# Designing a minibinder for a Nannocystis hemerythrin domain-containing protein

The target, a hemerythrin domain-containing protein from Nannocystis, or possibly one domain of it: MASIVDHLREEHERLRHSVRCLYSIAAGVDPQQQFYQLLCQYTAYARAEERILYSYMLHVRHLRERAVQGLEEHEQLDALFCRAEQTPCGCARWNATVRQLCERMSRHLREEERSLFELARTALTGQEAAGLGICFVAERTRVYRDLVHLKETTGPNPR

The starting 75-residue minibinder: NYEEILKEVIDLYKETLKKLEESKIPEEEKEEMHKTITDLYGESEPDVSKFGLRTLSVMLMALQVLKQEVIEKDK

Folding the sequences together gives this model.
């Protein structure tokens, strides 16, 4: 049965792919569409990771510090996404912000793979890891669906 | 307390399997969901009394998710 770490690794690969697409924007690629896709993927991932894994870790003494670190890293990423959303797509400021965002995202993913995944693998029982995995997938799916629905009903310019 | 959470997990396990068996979910999908539940909780009686409170809390949360999935797919 797949664990929370297995699901996070899969999500990291999807995020890493989207970061590469956005960071290396080529002719004919819609940067606004690529950014929006990354935003929805990241937000669903981050909210689910916080609610399911980090929340659990905060109640386990030797895991708490790592969860606090993850929350801080998500806050930094959230701020970059917010700044990019408030900046006209394609301008110099937007490009600089997106570059910072992609670099910060890549660092965050590597740090989790280096420390969080191993810590979770050794600290969680098989049942805990599988149960948290079920909860993570459900929460990520729910948040992603709500995000896409909200954008469809309000649009980028709801006026 | 531990005993209350343990009872809740056992009750929810039985309720979830009953809802799945009584559902109109296609048989192949029903068998897949049943396997997921029994792999995690046991076949005929949930063997969850061996787990500590923290583990039981995770297992309760996962069962709530699985029950909701059965409800949604039965629609």
């Amino acid at each position: 049965m797949a664990s929370i770490v297995d699901h996070l690794r899969e999500e990291h690969e999807r995020l890493r792919h989207s970061v590469r697409c956005l960071y290396s924007i080529a002719a004919g690629v819609d940067p606004q569409q690529q950014f929006y896709q990354l935003l929805c993927q990241y937000t669903a991932y981050a909210r689910a990771e916080e609610r399911i894994l980090y929340s659990y870790m905060l109640h386990v003494r030797h895991l708490r510090e790592r969860a606090v670190q993850g929350l801080e890293e998500h806050e930094q990423l959230d701020a970059l996404f917010c700044r990019a959303e408030q900046t006209p797509c394609g301008c110099a400021r937007w490009n600089a912000t997106v570059r910072q965002l992609c670099e910060r995202m890549s660092r965050h993913l590597r740090e989790e793979e280096r420390s969080l995944f191993e810590l979770a693998r050794t600290a969680l029982t098989g049942q805990e890891a599988a149960g948290l995995g079920i909860c993570f997938v459900a929460e990520r799916t729910r948040v992603y669906r709500d995000l896409v629905h909200l954008k469809e009903t309000t649009g980028p310019n709801p006026r | 307390n531990y005993e209350e959470i343990l009872k809740e997990v056992i009750d929810l396990y039985k309720e979830t399997l009953k809802k799945l068996e009584e559902s109109k979910i296609p048989e192949e999908e029903k068998e897949e969901m049943h396997k997921t539940i029994t792999d995690l909780y046991g076949e005929s009686e949930p063997d969850v009394s061996k787990f500590g409170l923290r583990t039981l809390s995770v297992m309760l949360m996962a069962l709530q998710v699985l029950k909701q999935e059965v409800i949604e797919k039965d629609k």

The site centres on the target's helical stretch from Q127 to A138, with M1 and Y56 nearby. The binder meets it mainly through helix 3, with additional contacts from helix 2 and the loop residue F51. All structures and binding outcomes here come from computation, not experiment.

Mutations are always in the binder, and each variant is built from and compared with the best design so far.

## 1. R54Q, T55I, M61I, L66V

Does this variant bind the target more tightly than the starting design?

Prediction: No, far less tightly. These helix 3 positions originally touch target Y56, V60, E128, C135 and I134. Isoleucine cannot make T55's side-chain hydrogen bond to target E128, but the variant has no reliable modelled placement, so the cause is uncertain.

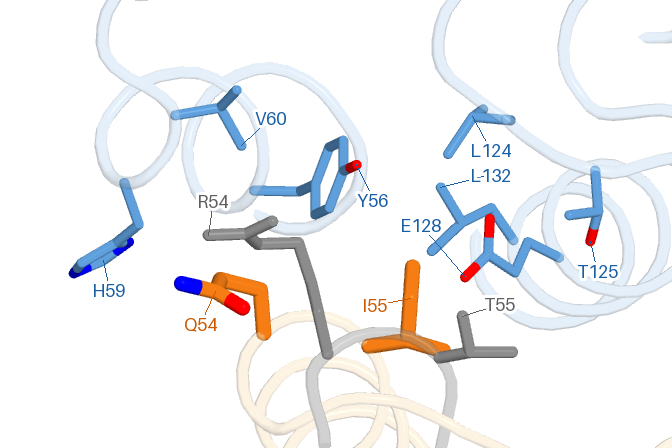
R54Q and T55I near target Y56, V60 and E128, with old side chains gray, new ones orange and target residues blue. The close-ups each come from a single predicted structure, whose polar contacts are dashed; the discussion ignores those that don't recur across predictions.

## 2. A62S, E69Y

Would swapping in this variant improve our hit?

Prediction: No, a large setback. A62 sits against target G131 and I134, while E69 has no lasting contact. Serine's hydroxyl may suit that nonpolar spot poorly, though no convincing complex emerges to show it.

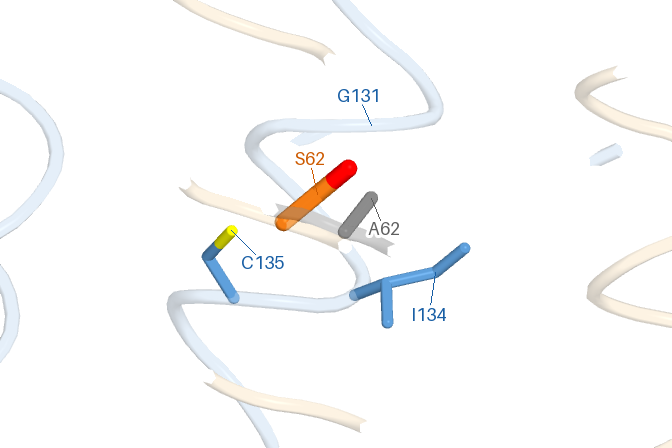
A62S beside target G131, I134 and C135.

## 3. L40Y, V58I

Is this variant a stronger binder?

Prediction: Yes, stronger. On helix 2, L40 touches only target Q127. Tyrosine also reaches target M1, A130, G131 and I134, and hydrogen-bonds to the backbone of Q127 and G131. Glycine has no side chain, which probably leaves room for the ring.

I58 keeps target G131 and L132 and trades Y56 for E128. Binder R54 gains a salt bridge to target E128 and hydrogen bonds to Y56 and the A123 backbone. The mutations' shares cannot be separated, and both carry forward.

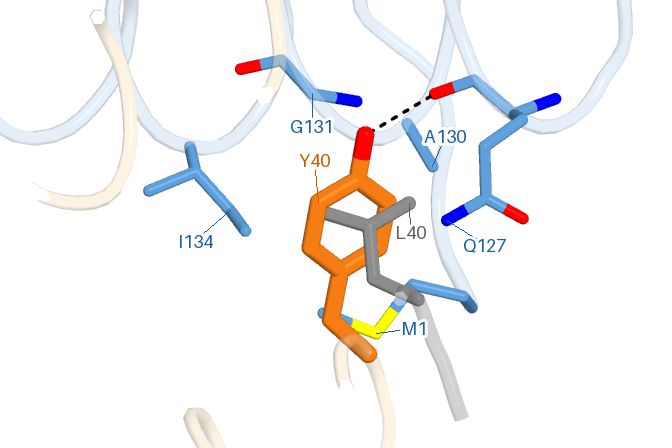
L40Y among target M1, Q127, A130, G131 and I134.

## 4. Y40F, R54Y, M59F, L66T

Do these mutations hurt binding?

Prediction: Yes, badly. They remove Y40's hydroxyl and the charge that pairs R54 with target E128, and alter the side chains touching target Q127 and I134. The polar losses are plausible causes, but the model cannot place this variant with confidence.

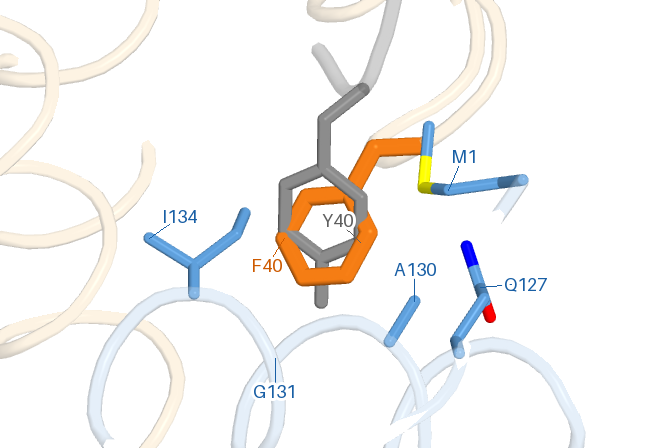
Y40F near target M1, Q127, G131 and I134.

## 5. R54W, A62S

Could you check whether this pair gives the target a stronger partner?

Prediction: No, a much weaker one. Tryptophan still lies against target Y56 but loses arginine's hydrogen bonds and its salt bridge to E128. S62 keeps target I134 and adds G131. The lost polar contacts seem the likelier cause, although serine may contribute.

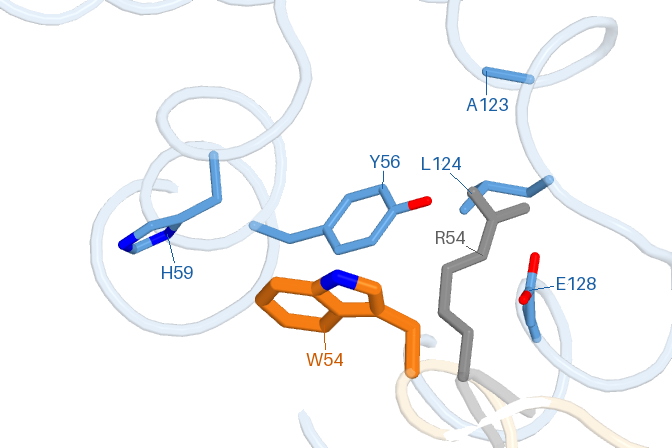
R54W near target Y56, A123 and E128.

## 6. Y40W, I58M

If the binder carried these mutations, would binding get stronger?

Prediction: No, it would weaken sharply. Tryptophan covers much of tyrosine's patch but loses the packing on target Q127 and the hydrogen bonds to the target backbone. M58 reaches target Y56 and L124 while leaving G131. Extra reach apparently does not make up for a changed fit.

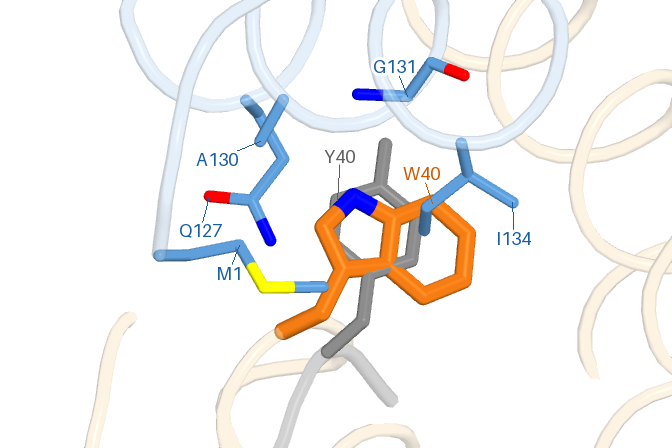
W40 from the Y40W mutation, with target M1, Q127, A130, G131 and I134.

## 7. I58F, L66R

Does this variant bind more tightly than the best design so far?

Prediction: No, much less tightly, and its bound position is uncertain. A phenyl ring may crowd I58's space against target E128, G131 and L132, while arginine brings charge to the leucine's greasy contact with target I134.

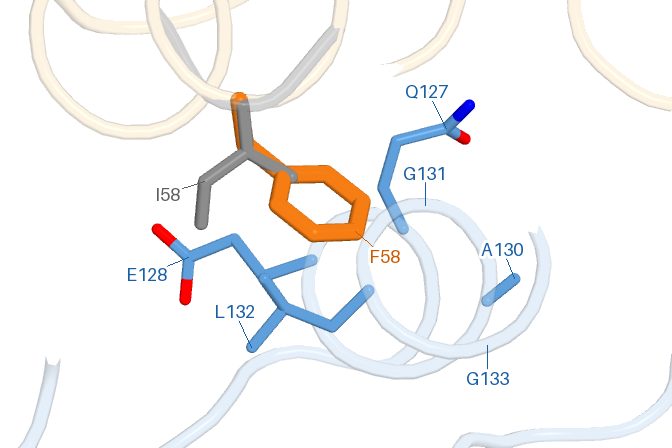
I58F laid onto the earlier design's pose, near target E128, G131 and L132.

## 8. Y40F, I58V

Would switching to this variant improve our hit?

Prediction: No, a setback. F40 touches the same target residues as tyrosine but cannot hydrogen-bond through its side chain. V58 keeps isoleucine's partners and regains target Y56, while binder R54 loses its bond to the target A123 backbone. With packing largely preserved, the missing hydrogen bonds may explain the decline.

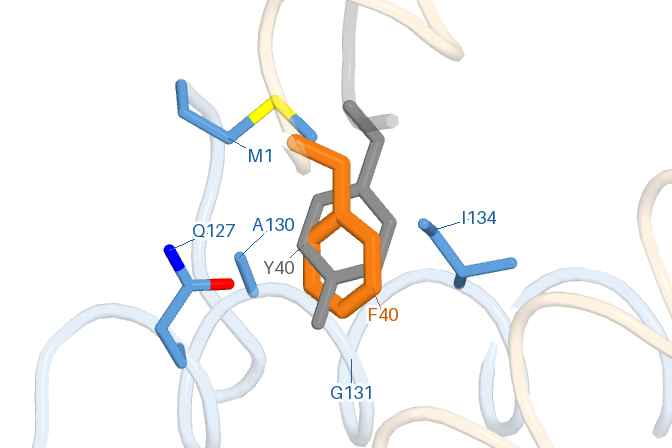
Y40F against target M1, Q127, A130, G131 and I134.

## 9. T36Y, G52P

Is this variant a stronger binder?

Prediction: Yes, stronger. T36, on helix 2, only grazes target M1, whereas tyrosine rests on both M1 and I134, plausibly covering more nonpolar surface. Position 52 makes no lasting contact before or after, though proline may stiffen its loop. Binder Y40 loses its hydrogen bond to the target G131 backbone. Both mutations are kept.

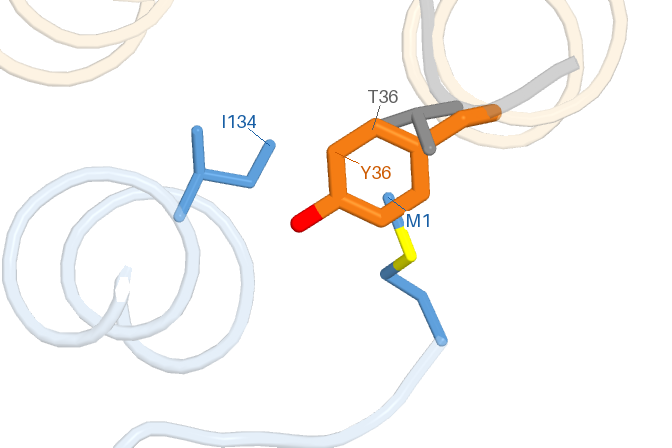
T36Y beside target M1 and I134.

## 10. F51N, L66P

Do these mutations hurt binding?

Prediction: Yes, severely, and no trustworthy complex is found. Asparagine removes the ring lying on target Q127. Proline replaces a leucine touching target I134 and may also distort helix 3.

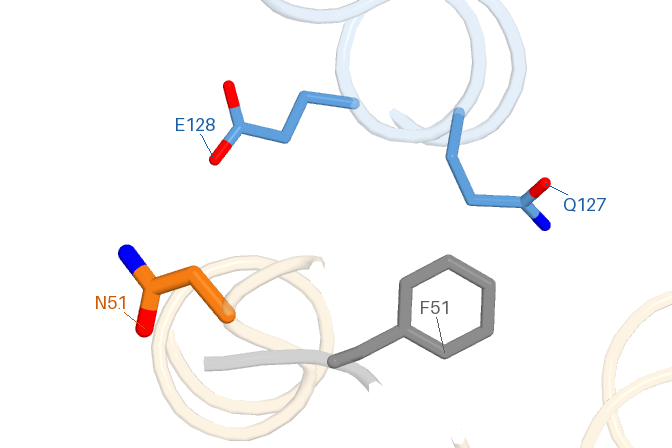
F51N near target Q127 and E128.

## 11. Y40F, F51L, T55L, M59L

Could you check whether this set gives the target a stronger partner?

Prediction: No, a far weaker one. All of the original residues touch target Q127, and the replacements strip the hydroxyls with which Y40 and T55 bond to the target. Hydrophobicity alone may not serve around target Q127 and E128, though the binder's placement is too uncertain to tell.

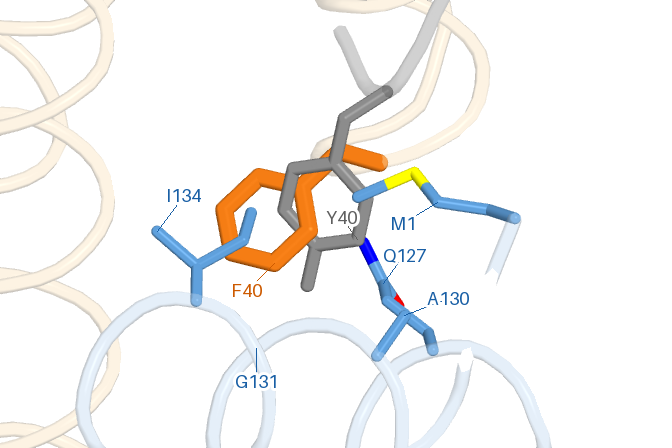
Y40F with target Q127 and nearby M1, A130, G131 and I134.

## 12. F51Y, A62N

If the binder carried this pair, would binding get stronger?

Prediction: No, it would weaken greatly, with no dependable bound structure. Tyrosine retains the ring that meets target Q127, but asparagine adds bulk and polarity where alanine fits against target G131 and I134. Crowding there is a reasonable guess.

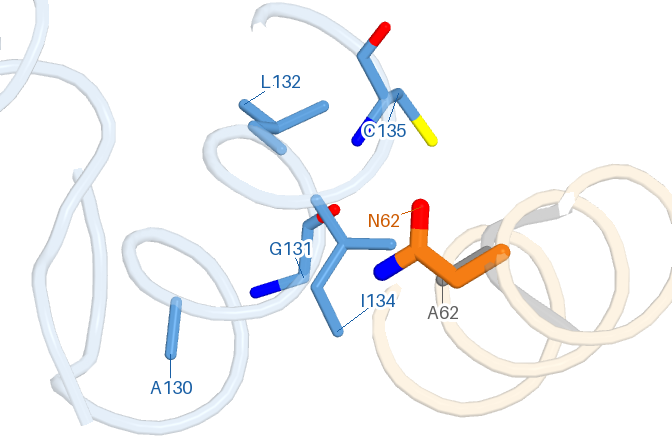
A62N laid onto the earlier design's pose, near target G131, I134 and C135.

## 13. Y40F, E69K

Does this variant bind more tightly than the best design so far?

Prediction: No, far less tightly. F40 keeps the ring's contacts but loses the side-chain hydrogen bond to the target Q127 backbone. K69 reverses the charge of a residue that only brushes target A138, and makes no lasting contact itself. These modest contact changes do not explain so large a drop.

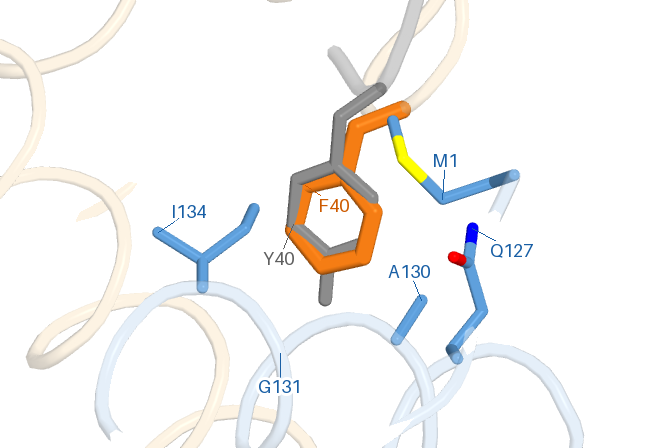
Y40F amid target M1, Q127, A130, G131 and I134.

## 14. F51D, A62M, L66Y, E69R

Would swapping in this variant improve our hit?

Prediction: No, a major setback. Aspartate replaces the ring on target Q127, larger side chains take over the contacts with target G131 and I134, and position 69 turns positive. Lost packing and crowding are both possible, but the model settles on no clear arrangement.

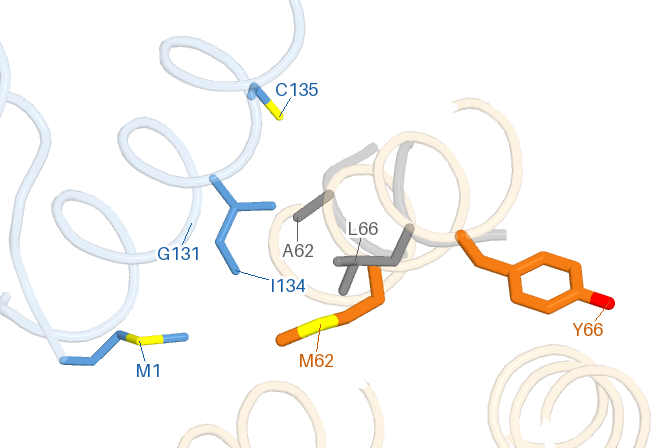
A62M and L66Y laid onto the earlier design's pose, near target G131, I134 and C135.

## 15. Y36R, Y40R

Is this variant a stronger binder?

Prediction: No, much weaker, and it cannot be reliably positioned. Both tyrosines cover target M1 and I134. Flexible, charged arginines are probably poor substitutes on this largely nonpolar patch.

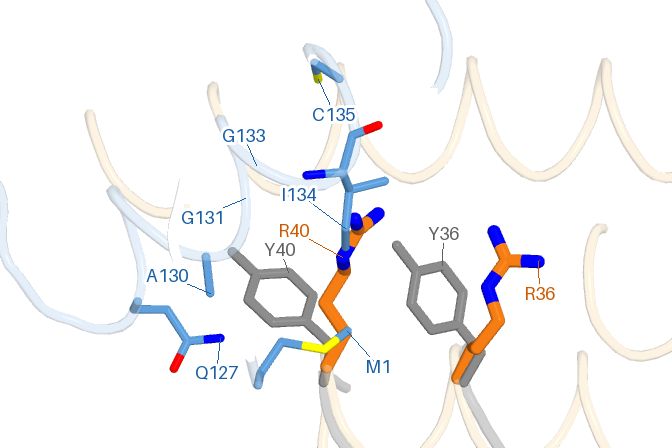
Y36R and Y40R laid onto the earlier design's pose, near target M1, Q127 and I134.

## 16. Y40W, A62Y

Do these mutations hurt binding?

Prediction: Yes, greatly. Y40 and A62 both touch target G131 and I134, so enlarging them together may overfill the space. There is no credible modelled complex to confirm this.

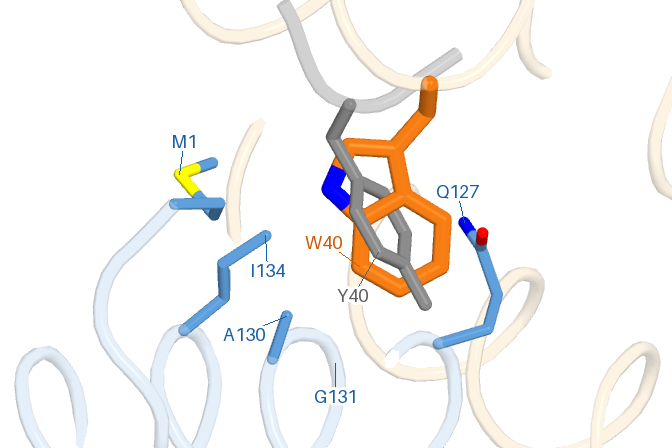
Y40W laid onto the earlier design's pose, near target Q127, G131 and I134.

## 17. Y40F, L66A

Could you check whether this pair gives the target a stronger partner?

Prediction: No, a much weaker one, with its placement unresolved. Y40F alongside other mutations still yields a bound structure in variants 8 and 13, so suspicion falls partly on alanine, which may be too short to reach target I134 as leucine does.

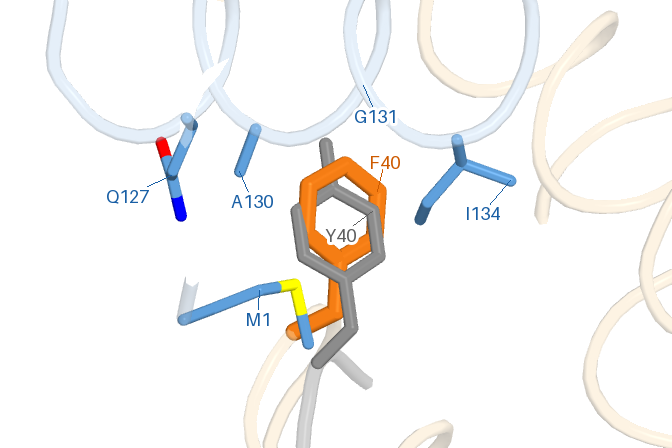
Y40F by target M1, Q127, G131 and I134.

## 18. D11E, Y36F, E43G, E69Q

If the binder carried these mutations, would binding get stronger?

Prediction: Yes, it would get stronger. F36 keeps tyrosine's contacts with target M1 and I134, suggesting that the ring suffices. Position 11 on helix 1 and loop position 43 still make no lasting contact, and Q69 only skims target A138, as glutamate does.

Binder V65 gains target I134, while M61 leaves target C135 and Y40 loses its side-chain bond to the target Q127 backbone. The contacts do not clearly explain the gain. All four mutations are kept.

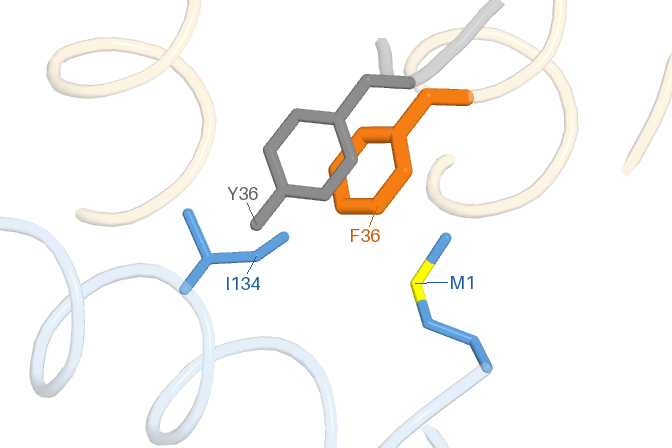
Y36F against target M1 and I134.

## The resulting design

Variant 18 is the best overall, carrying D11E, T36F, L40Y, E43G, G52P, V58I and E69Q. It is predicted to bind far better than the start, with a confidently modelled interface.

Its sequence: NYEEILKEVIELYKETLKKLEESKIPEEEKEEMHKFITDYYGGSEPDVSKFPLRTLSIMLMALQVLKQQVIEKDK

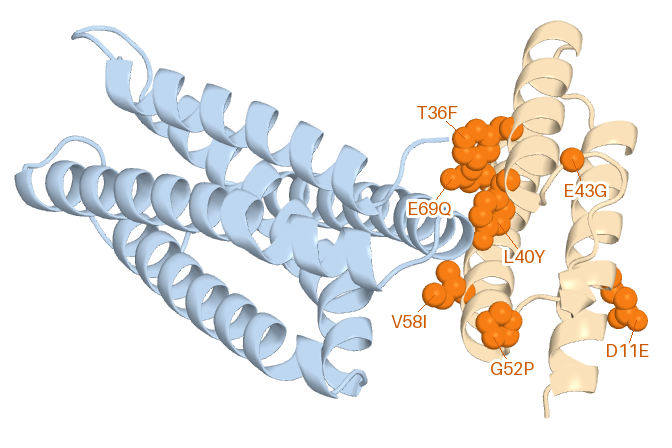
The final complex, with the target pale blue, the binder pale orange and side chains that differ from the start as orange spheres.

## What does this target want from a binder?

Mutations are always tested in groups, so preferences at single positions are inferences.

On helix 2, the predictions favor aromatic rings over target M1 and I134: phenylalanine or tyrosine at 36, and tyrosine at 40, which also spans target Q127, A130 and G131. Every variant replacing Y40 fares worse, although its side-chain hydrogen bonds are absent from the final model and may not be the whole reason.

Around target E128, they favor polar partners: binder R54 for a salt bridge and a hydrogen bond to target Y56, and binder T55 for a hydrogen bond to E128. Binder F51 and M59 supply packing on target Q127.

Further along helix 3, they favor nonpolar side chains of matching size: isoleucine at 58 against target G131 and L132, a small alanine at 62, valine at 65 against target I134, C135 and A138, and leucine at 66 against target I134.

They argue against bulk or polarity at 62, arginines in place of the helix 2 rings, removing the polar groups at 54 and 55, and replacing F51 or L66.